Client: The target is the Arm DNA-binding domain-containing protein from Pseudomonadota.

Target sequence: MSLTDTALKALKPKDASYIVSDDRGLYIEVLPSGSIVWRYRYRLDGKREKLTLGKYPALTLKNARLKRDEAAHLVALGQSPAQKKQQEKVAGAEDATVADVQTRGDTWYE

Starting antibody Fv, numbered sequentially along each chain: VH: EVQLQQSGAELVKPGASVKLSCTASGFTITNLYMHWVKQRPEKGLEWIGRINTATGNTKYDPKFQDKATITADTSSNTAYLQLSSLTSEDTAVYYCAGSLILPLYYWGQGTTLTVSS VL: DIQMTQSPASLSASVGETVTITCRASGNIRGLLAWYQQKQGKSPQLLVYNAKSLFDGVPSRFSGSGSGTQYSLKINSLQPEDFGSYYCQHVSWNSYTFGGGTKLEIK

Structure prediction before any mutation:
Amino acid sequence: MSLTDTALKALKPKDASYIVSDDRGLYIEVLPSGSIVWRYRYRLDGKREKLTLGKYPALTLKNARLKRDEAAHLVALGQSPAQKKQQEKVAGAEDATVADVQTRGDTWYE
Amino acid sequence: EVQLQQSGAELVKPGASVKLSCTASGFTITNLYMHWVKQRPEKGLEWIGRINTATGNTKYDPKFQDKATITADTSSNTAYLQLSSLTSEDTAVYYCAGSLILPLYYWGQGTTLTVSS
Amino acid sequence: DIQMTQSPASLSASVGETVTITCRASGNIRGLLAWYQQKQGKSPQLLVYNAKSLFDGVPSRFSGSGSGTQYSLKINSLQPEDFGSYYCQHVSWNSYTFGGGTKLEIK
Repeated sequence: MSLTDTALKALKPKDASYIVSDDRGLYIEVLPSGSIVWRYRYRLDGKREKLTLGKYPALTLKNARLKRDEAAHLVALGQSPAQKKQQEKVAGAEDATVADVQTRGDTWYE
Repeated sequence: EVQLQQSGAELVKPGASVKLSCTASGFTITNLYMHWVKQRPEKGLEWIGRINTATGNTKYDPKFQDKATITADTSSNTAYLQLSSLTSEDTAVYYCAGSLILPLYYWGQGTTLTVSS
Repeated sequence: DIQMTQSPASLSASVGETVTITCRASGNIRGLLAWYQQKQGKSPQLLVYNAKSLFDGVPSRFSGSGSGTQYSLKINSLQPEDFGSYYCQHVSWNSYTFGGGTKLEIK
């Protein structure tokens, strides 16, 4: 069942993290802290990959779906959005100060 | 709703530098790549470059590599475009724009820069 | 290094007509193309991303098509608010190249 803005506003943290799926690999993870994280899971070259898109509510349902659609198109072209994000993170770290922002996860799920 | 608010019009002399700003509201800029676009009437839209505001990674069109410097300040939710060694060719409207991954979804209102002696 | 050739440079049409604007890439861009509309005195606005996907809120009379090196924006049944300039853009990790633009004027 697809997410709605009403459903997102009603989410409550629990003692353990949990997920709520949208569509076509997009889901949220609700952390015990109350943080709500958009993620996109997909397969590329037979491997499962996971991309953190951003946090709700700053990244809205509409924008999370747009970002999922863009990522999915890149995956269909044989490109890994997760790998590209990691490559930019490494390159930017040489230019960035200590105040690196951790708004995206870099974890790969299996 | 995401809005990008740009700094006001600038009138500057040749040889000077200028720093234009673009402040986001409705979300943090760390969710965006911030781009800058130049528009002269005869040249249409020209992409200058962009910054990944979360990592500081930048990329520029080669035409602007020695002209433009793009920075971001996440604490003020603001991206900047600095243009150096200004000439009359730099007279244009400058837009900031935000992408999630690639296309430019959000646009500022534009800043008019006039370079005149 | 991808170059985008947009045609025509200008176009006159009447309300109710259907028009097509084309964009040719110097190499295969694999559908990594966006279309923007810019009304007189306003900022550009996204119409189409990934060559064919309509951005939210864009009327269905707009459609994008194409693949490889050839792409088109079609506007069915022109409305008064559709007049202005249109730009294609190749958007990829390594390239953000605009076409030269098309000025669509009322006949």

Consultant: All structures and binding outcomes here are computed predictions, not assay results.

Client: Round 1 makes the replacement heavy Y105V, in CDR-H3. What happens?

Consultant: Predicted affinity is about the same, so the starting design remains the running best. Tyrosine lies against the target's L66 and E70 and hydrogen-bonds to E70, while valine keeps only L66. Heavy F27 gains contact with target L59, which may compensate.

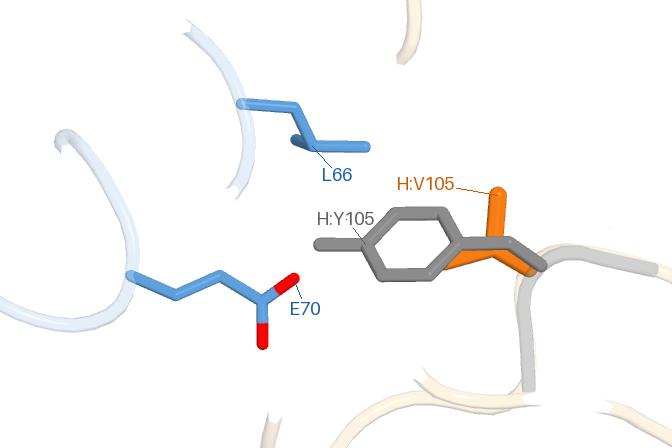
Heavy Y105V beside target L66 and E70, with the old side chain gray, the new one orange and target residues blue. These views use one predicted model apiece and draw its polar contacts as dashes; some don't hold up in repeat predictions, and the text doesn't count them.

Client: Round 2 combines heavy F27Y and R50K with light L32M and F55R. How does it fare?

Consultant: It is predicted to bind more weakly and is dropped. Heavy Y27 still touches target A58, heavy K50 keeps the salt bridge to E88, and light M32 still meets L77. However, light R55 gives up phenylalanine's contact with L66, and heavy L100 loses N63. Losing nonpolar cover on L66 is a plausible cause, though no replacement is isolated.

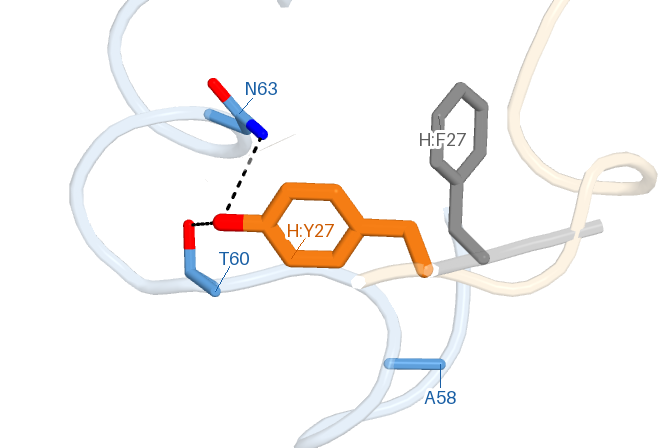
Heavy F27Y with target A58, T60 and N63.

Client: What about light Y49D, in the framework, for round 3?

Consultant: Predicted binding hardly changes, and the running best stands. Tyrosine rests on target L66 and hydrogen-bonds to D69, whereas aspartate only grazes E70. The antibody shifts, and heavy N52 loses its hydrogen bond to E88. The contacts don't explain why these losses are tolerated.

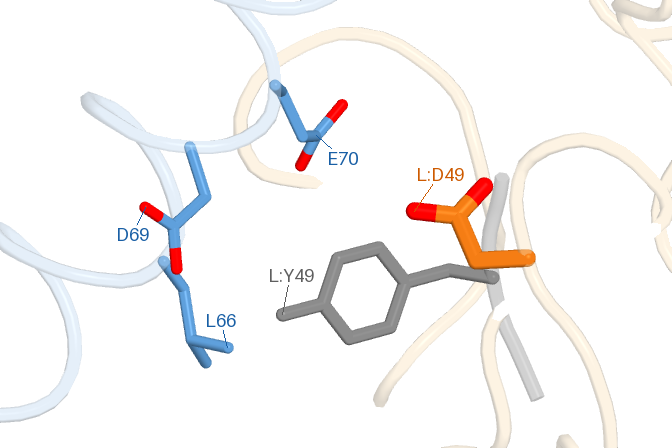
Light Y49D with target L66, D69 and E70.

Client: Round 4 returns to CDR-H3 with heavy P103T.

Consultant: Predicted affinity rises, making this the running best. Proline merely leans on target E70, but threonine hydrogen-bonds to it through both backbone and side chain. Proline lacks a backbone NH and a hydroxyl, so supplying donors to the carboxylate probably explains the gain. Heavy I101 loses its backbone bond to E70, while light R30 gains one to H73.

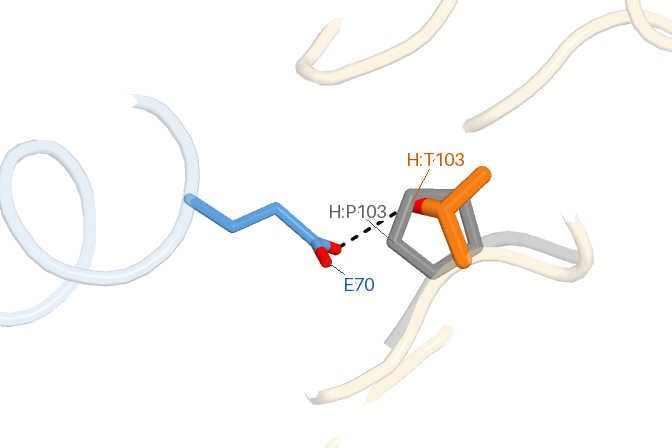
Heavy P103T with target E70.

Client: And heavy I101L in round 5?

Consultant: This is predicted to bind more tightly and is carried forward. Both isomers sit against K67, E70 and A71 on the target's helix. Elsewhere, light D56 forms a salt bridge with K62 and heavy F27 leaves A58. Leucine branches farther from the backbone and may fit more comfortably, but the unchanged local contacts cannot establish that.

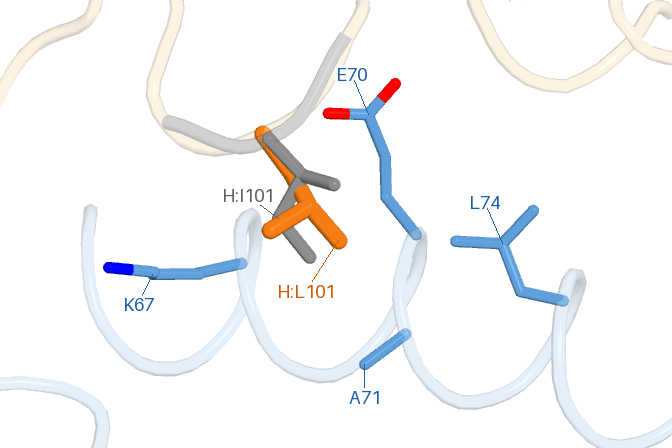
Heavy I101L with target K67, E70, A71 and L74.

Client: What does light W93D, in CDR-L3, do in round 6?

Consultant: It leaves predicted affinity roughly level and is not kept. Tryptophan touches target L74 and K84 and hydrogen-bonds to Q79. Aspartate gives up L74 and Q79 for a salt bridge with K84, but also sits near the like-charged E88. These gains and losses seem to cancel.

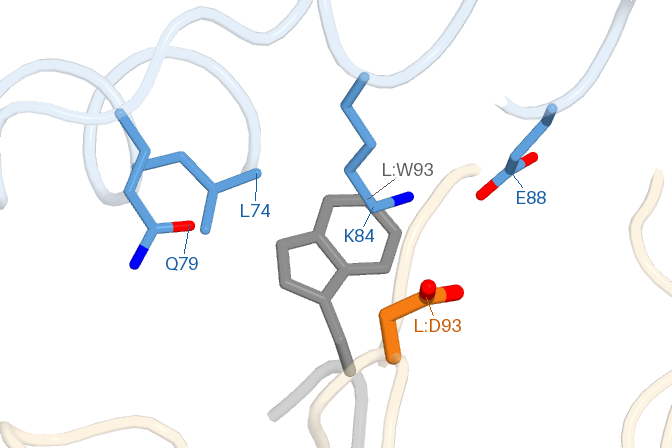
Light W93D with target L74, Q79, K84 and E88.

Client: Round 7 pairs heavy L101F with heavy T103P.

Consultant: Predicted affinity falls sharply, so both are discarded. Phenylalanine keeps target K67 and E70 but trades A71 for L51. Proline removes the hydrogen bonds from position 103 to E70. That reversal probably hurts, given round 4, and the ring may add a poor fit.

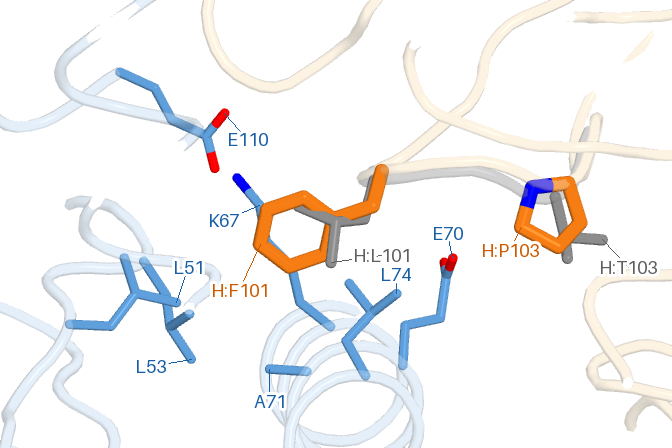
Heavy L101F and T103P with target L51, L53, K67, E70, A71, L74 and E110.

Client: In round 8, the replacements are heavy T53P, L101I and L104F, plus light R30K.

Consultant: The combination is predicted to weaken binding, and we leave it behind. Heavy 53 and 104 have no lasting target contact before or after. Light K30 still touches target L77 but lacks arginine's hydrogen bond to its backbone. Heavy I101 keeps the same neighbors, yet undoes round 5. Either of these last two replacements could contribute.

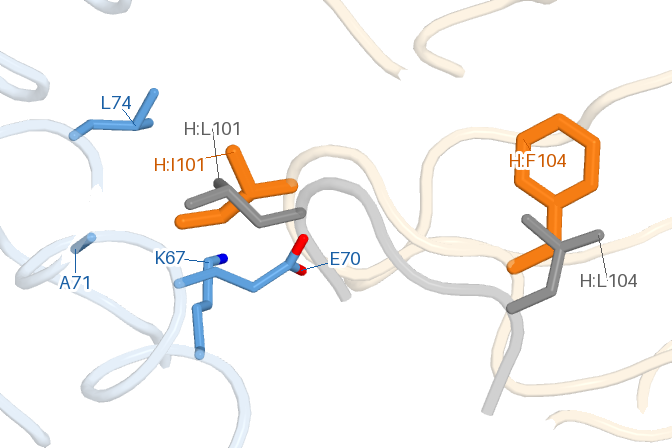
Heavy L101I and L104F with target K67, E70, A71 and L74.

Client: How about round 9, with heavy N31F, N57Q and L100T and light L32F?

Consultant: That design is predicted to bind much worse and is rejected. Heavy T100 gains a backbone hydrogen bond with target K67 but loses leucine's reach to N63 and L66. Heavy F31 settles against A58, and heavy Q57 retains E88. Light F32 adds L74, while heavy L102 loses it, and the hydrogen bonds from light R30 to L77 and light W93 to Q79 vanish. Shortening heavy 100 and crowding around light 32 are both possible causes.

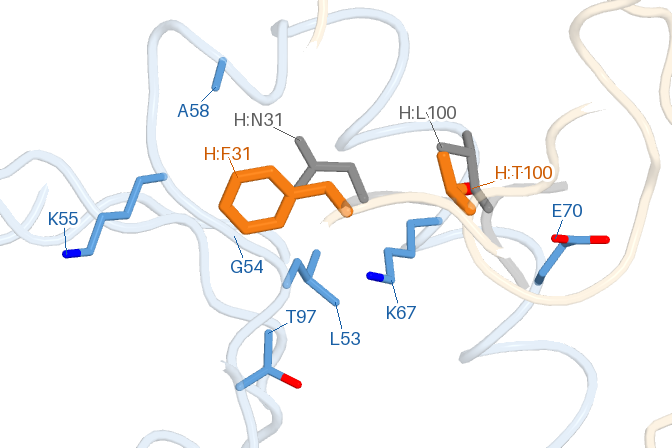
Heavy L100T and N31F with target L53, G54, K55, A58, K67, E70 and T97.

Client: Round 10 tries heavy L101W alone.

Consultant: Predicted affinity decreases steeply, so leucine stays. Like phenylalanine, tryptophan reaches target L51 and loses A71, although it also hydrogen-bonds to the K67 backbone. Heavy L102 loses L74, and light W93 loses its bond to Q79. The large ring probably unseats neighboring contacts.

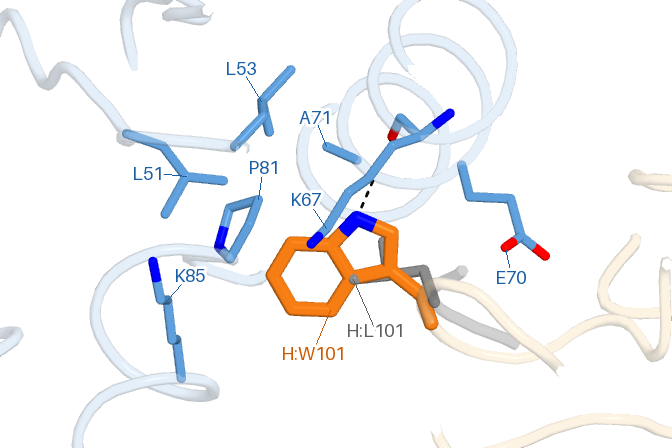
Heavy L101W with target L51, L53, K67, E70, A71, P81 and K85.

Client: What comes of heavy N57G and L101N in round 11?

Consultant: They are predicted to weaken binding greatly, and neither is retained. Glycine loses asparagine's contact with target E88 and only brushes G92. Heavy N101 hydrogen-bonds to the K67 backbone but loses A71. The antibody shifts, losing the bonds from heavy N52 to E88 and light W93 to Q79. Position 101 seems to suit a medium aliphatic side chain, though the glycine may share responsibility.

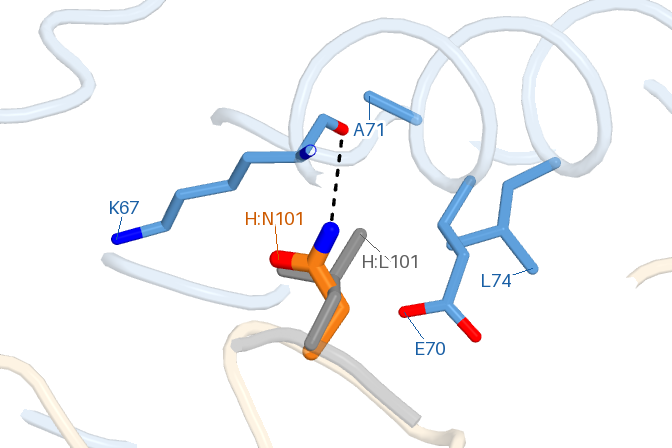
Heavy L101N with target K67, E70, A71 and L74.

Client: Round 12 introduces light G31R and F55K.

Consultant: Predicted affinity falls, leaving the running best unchanged. Arginine makes fuller contact with target H73 than glycine does, but lysine abandons the K62 and L66 contacts of light F55. Among other rearrangements, heavy L100 also loses L66. As in round 2, a positive charge near K62 may be a poor substitute for a ring, though both rounds include other replacements.

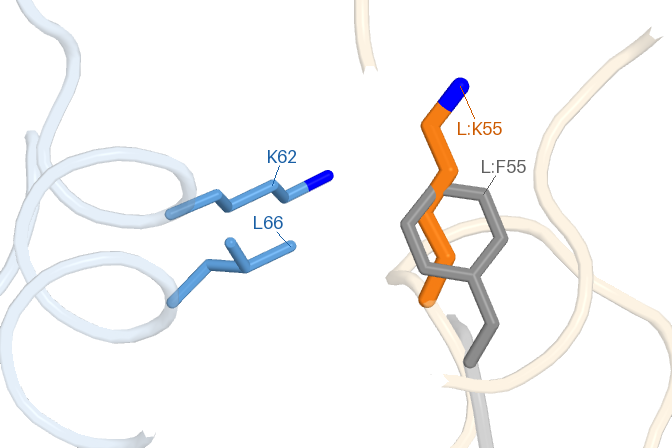
Light F55K with target K62 and L66.

Client: And heavy T103S with heavy Y106G, in round 13?

Consultant: Predicted affinity holds about steady, and the pair is not adopted. Serine preserves threonine's backbone and side-chain hydrogen bonds to target E70, suggesting that the donors matter more than the methyl group. Glycine loses tyrosine's hydrogen bond to N63 at little apparent cost.

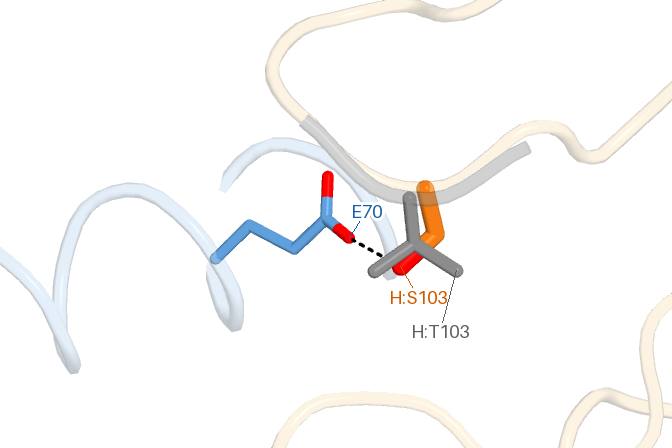
Heavy T103S with target E70.

Client: Round 14 is heavy Y106L by itself.

Consultant: It is predicted to bind about as well as the running best, which stays. Leucine loses the bond to target N63 and makes no lasting contact. The antibody shifts, with heavy Y105 moving from E70 to N63 and heavy L100 reaching L59. Again, the bond from heavy 106 looks dispensable.

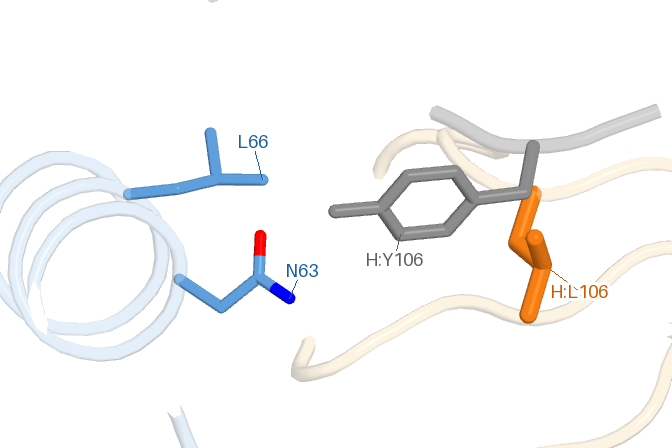
Heavy Y106L with target N63 and L66.

Client: What happens in round 15, with heavy T28P and N31I in CDR-H1?

Consultant: Predicted affinity increases, and both enter the running best. Threonine has no stable target contact, whereas proline rests against A58. Asparagine only skims G54, A58 and L59, while isoleucine nestles against A58 and L59. Nonpolar side chains plausibly suit this hydrophobic stretch of target loop, though their separate contributions are unknown.

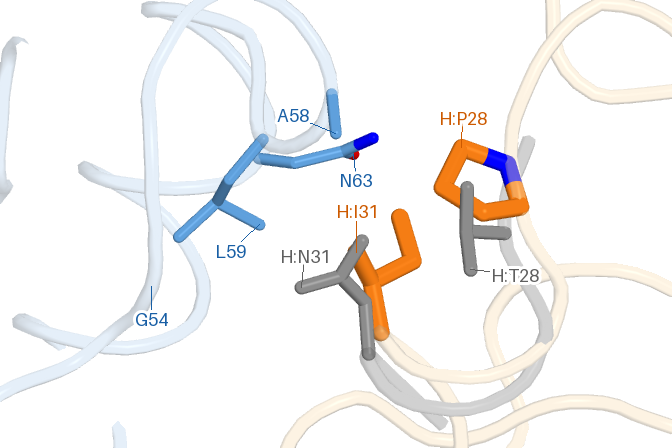
Heavy N31I and T28P with target G54, A58, L59 and N63.

Client: Round 16 combines heavy T55I and L102Y with light F55Y and W93D.

Consultant: This is predicted to bind better and becomes the running best. Heavy I55 touches target E88, where threonine has no steady contact in the preceding design. Heavy Y102 keeps leucine's L74 contact and backbone bond to E70, adding contact with E70 and a hydrogen bond to its backbone. Light Y55 retains K62 and L66 and adds a hydrogen bond to K62. Light D93 again trades L74 and Q79 for a salt bridge with K84.

Elsewhere, heavy N57 gains a hydrogen bond to E88, and the heavy L101 backbone gains one to E70. The richer polar network may explain the gain, but no single replacement earns the credit, and W93D alone is neutral in round 6.

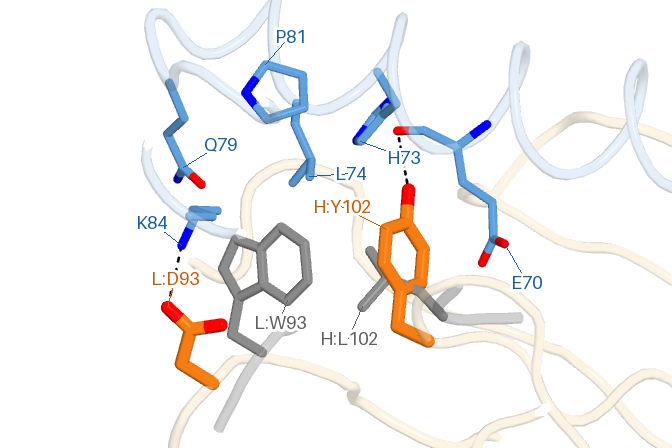
Heavy L102Y and light W93D with target E70, H73, L74, Q79, P81 and K84.

Client: Which design is best overall?

Consultant: The round 16 design, which is predicted to bind far more tightly than the start and has a confidently modelled interface. It carries heavy T28P, N31I, T55I, I101L, L102Y and P103T, with light F55Y and W93D.

Final sequence: VH: EVQLQQSGAELVKPGASVKLSCTASGFPITILYMHWVKQRPEKGLEWIGRINTAIGNTKYDPKFQDKATITADTSSNTAYLQLSSLTSEDTAVYYCAGSLLYTLYYWGQGTTLTVSS VL: DIQMTQSPASLSASVGETVTITCRASGNIRGLLAWYQQKQGKSPQLLVYNAKSLYDGVPSRFSGSGSGTQYSLKINSLQPEDFGSYYCQHVSDNSYTFGGGTKLEIK

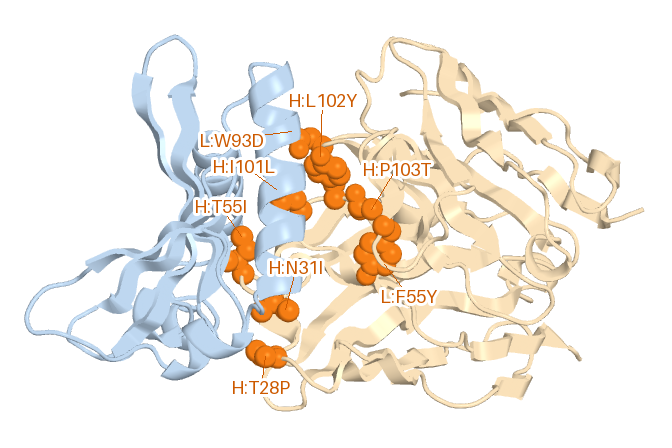
The final complex, with the target pale blue, the binder pale orange and side chains that differ from the start as orange spheres.

Client: So what does this target want from a binder?

Consultant: The predictions favor CDR-H3 lying along the target's helix from N63 to L74, with hydrogen-bond donors around E70. The clearest preferences are leucine at heavy 101 and a small hydroxyl-bearing residue at heavy 103. Evidence from combined replacements also supports leucine at heavy 100, tyrosine at heavy 102, nonpolar residues at heavy 28 and 31 facing target A58 and L59, and an aromatic at light 55 covering K62 and L66.

At the edges, the best model holds target E88 with heavy Y33, R50, N52 and N57, meets H73 and L77 with light R30 and L32, and pairs K84 with light D93. Heavy 105 and 106 and light 49 and 93 tolerate the replacements tried.

The predictions argue against bulky rings at heavy 101 and proline at heavy 103 and, less conclusively, against asparagine at heavy 101 or a positive charge at light 55. A new hydrogen bond appears to be a poor trade when it disturbs the nonpolar fit along the helix.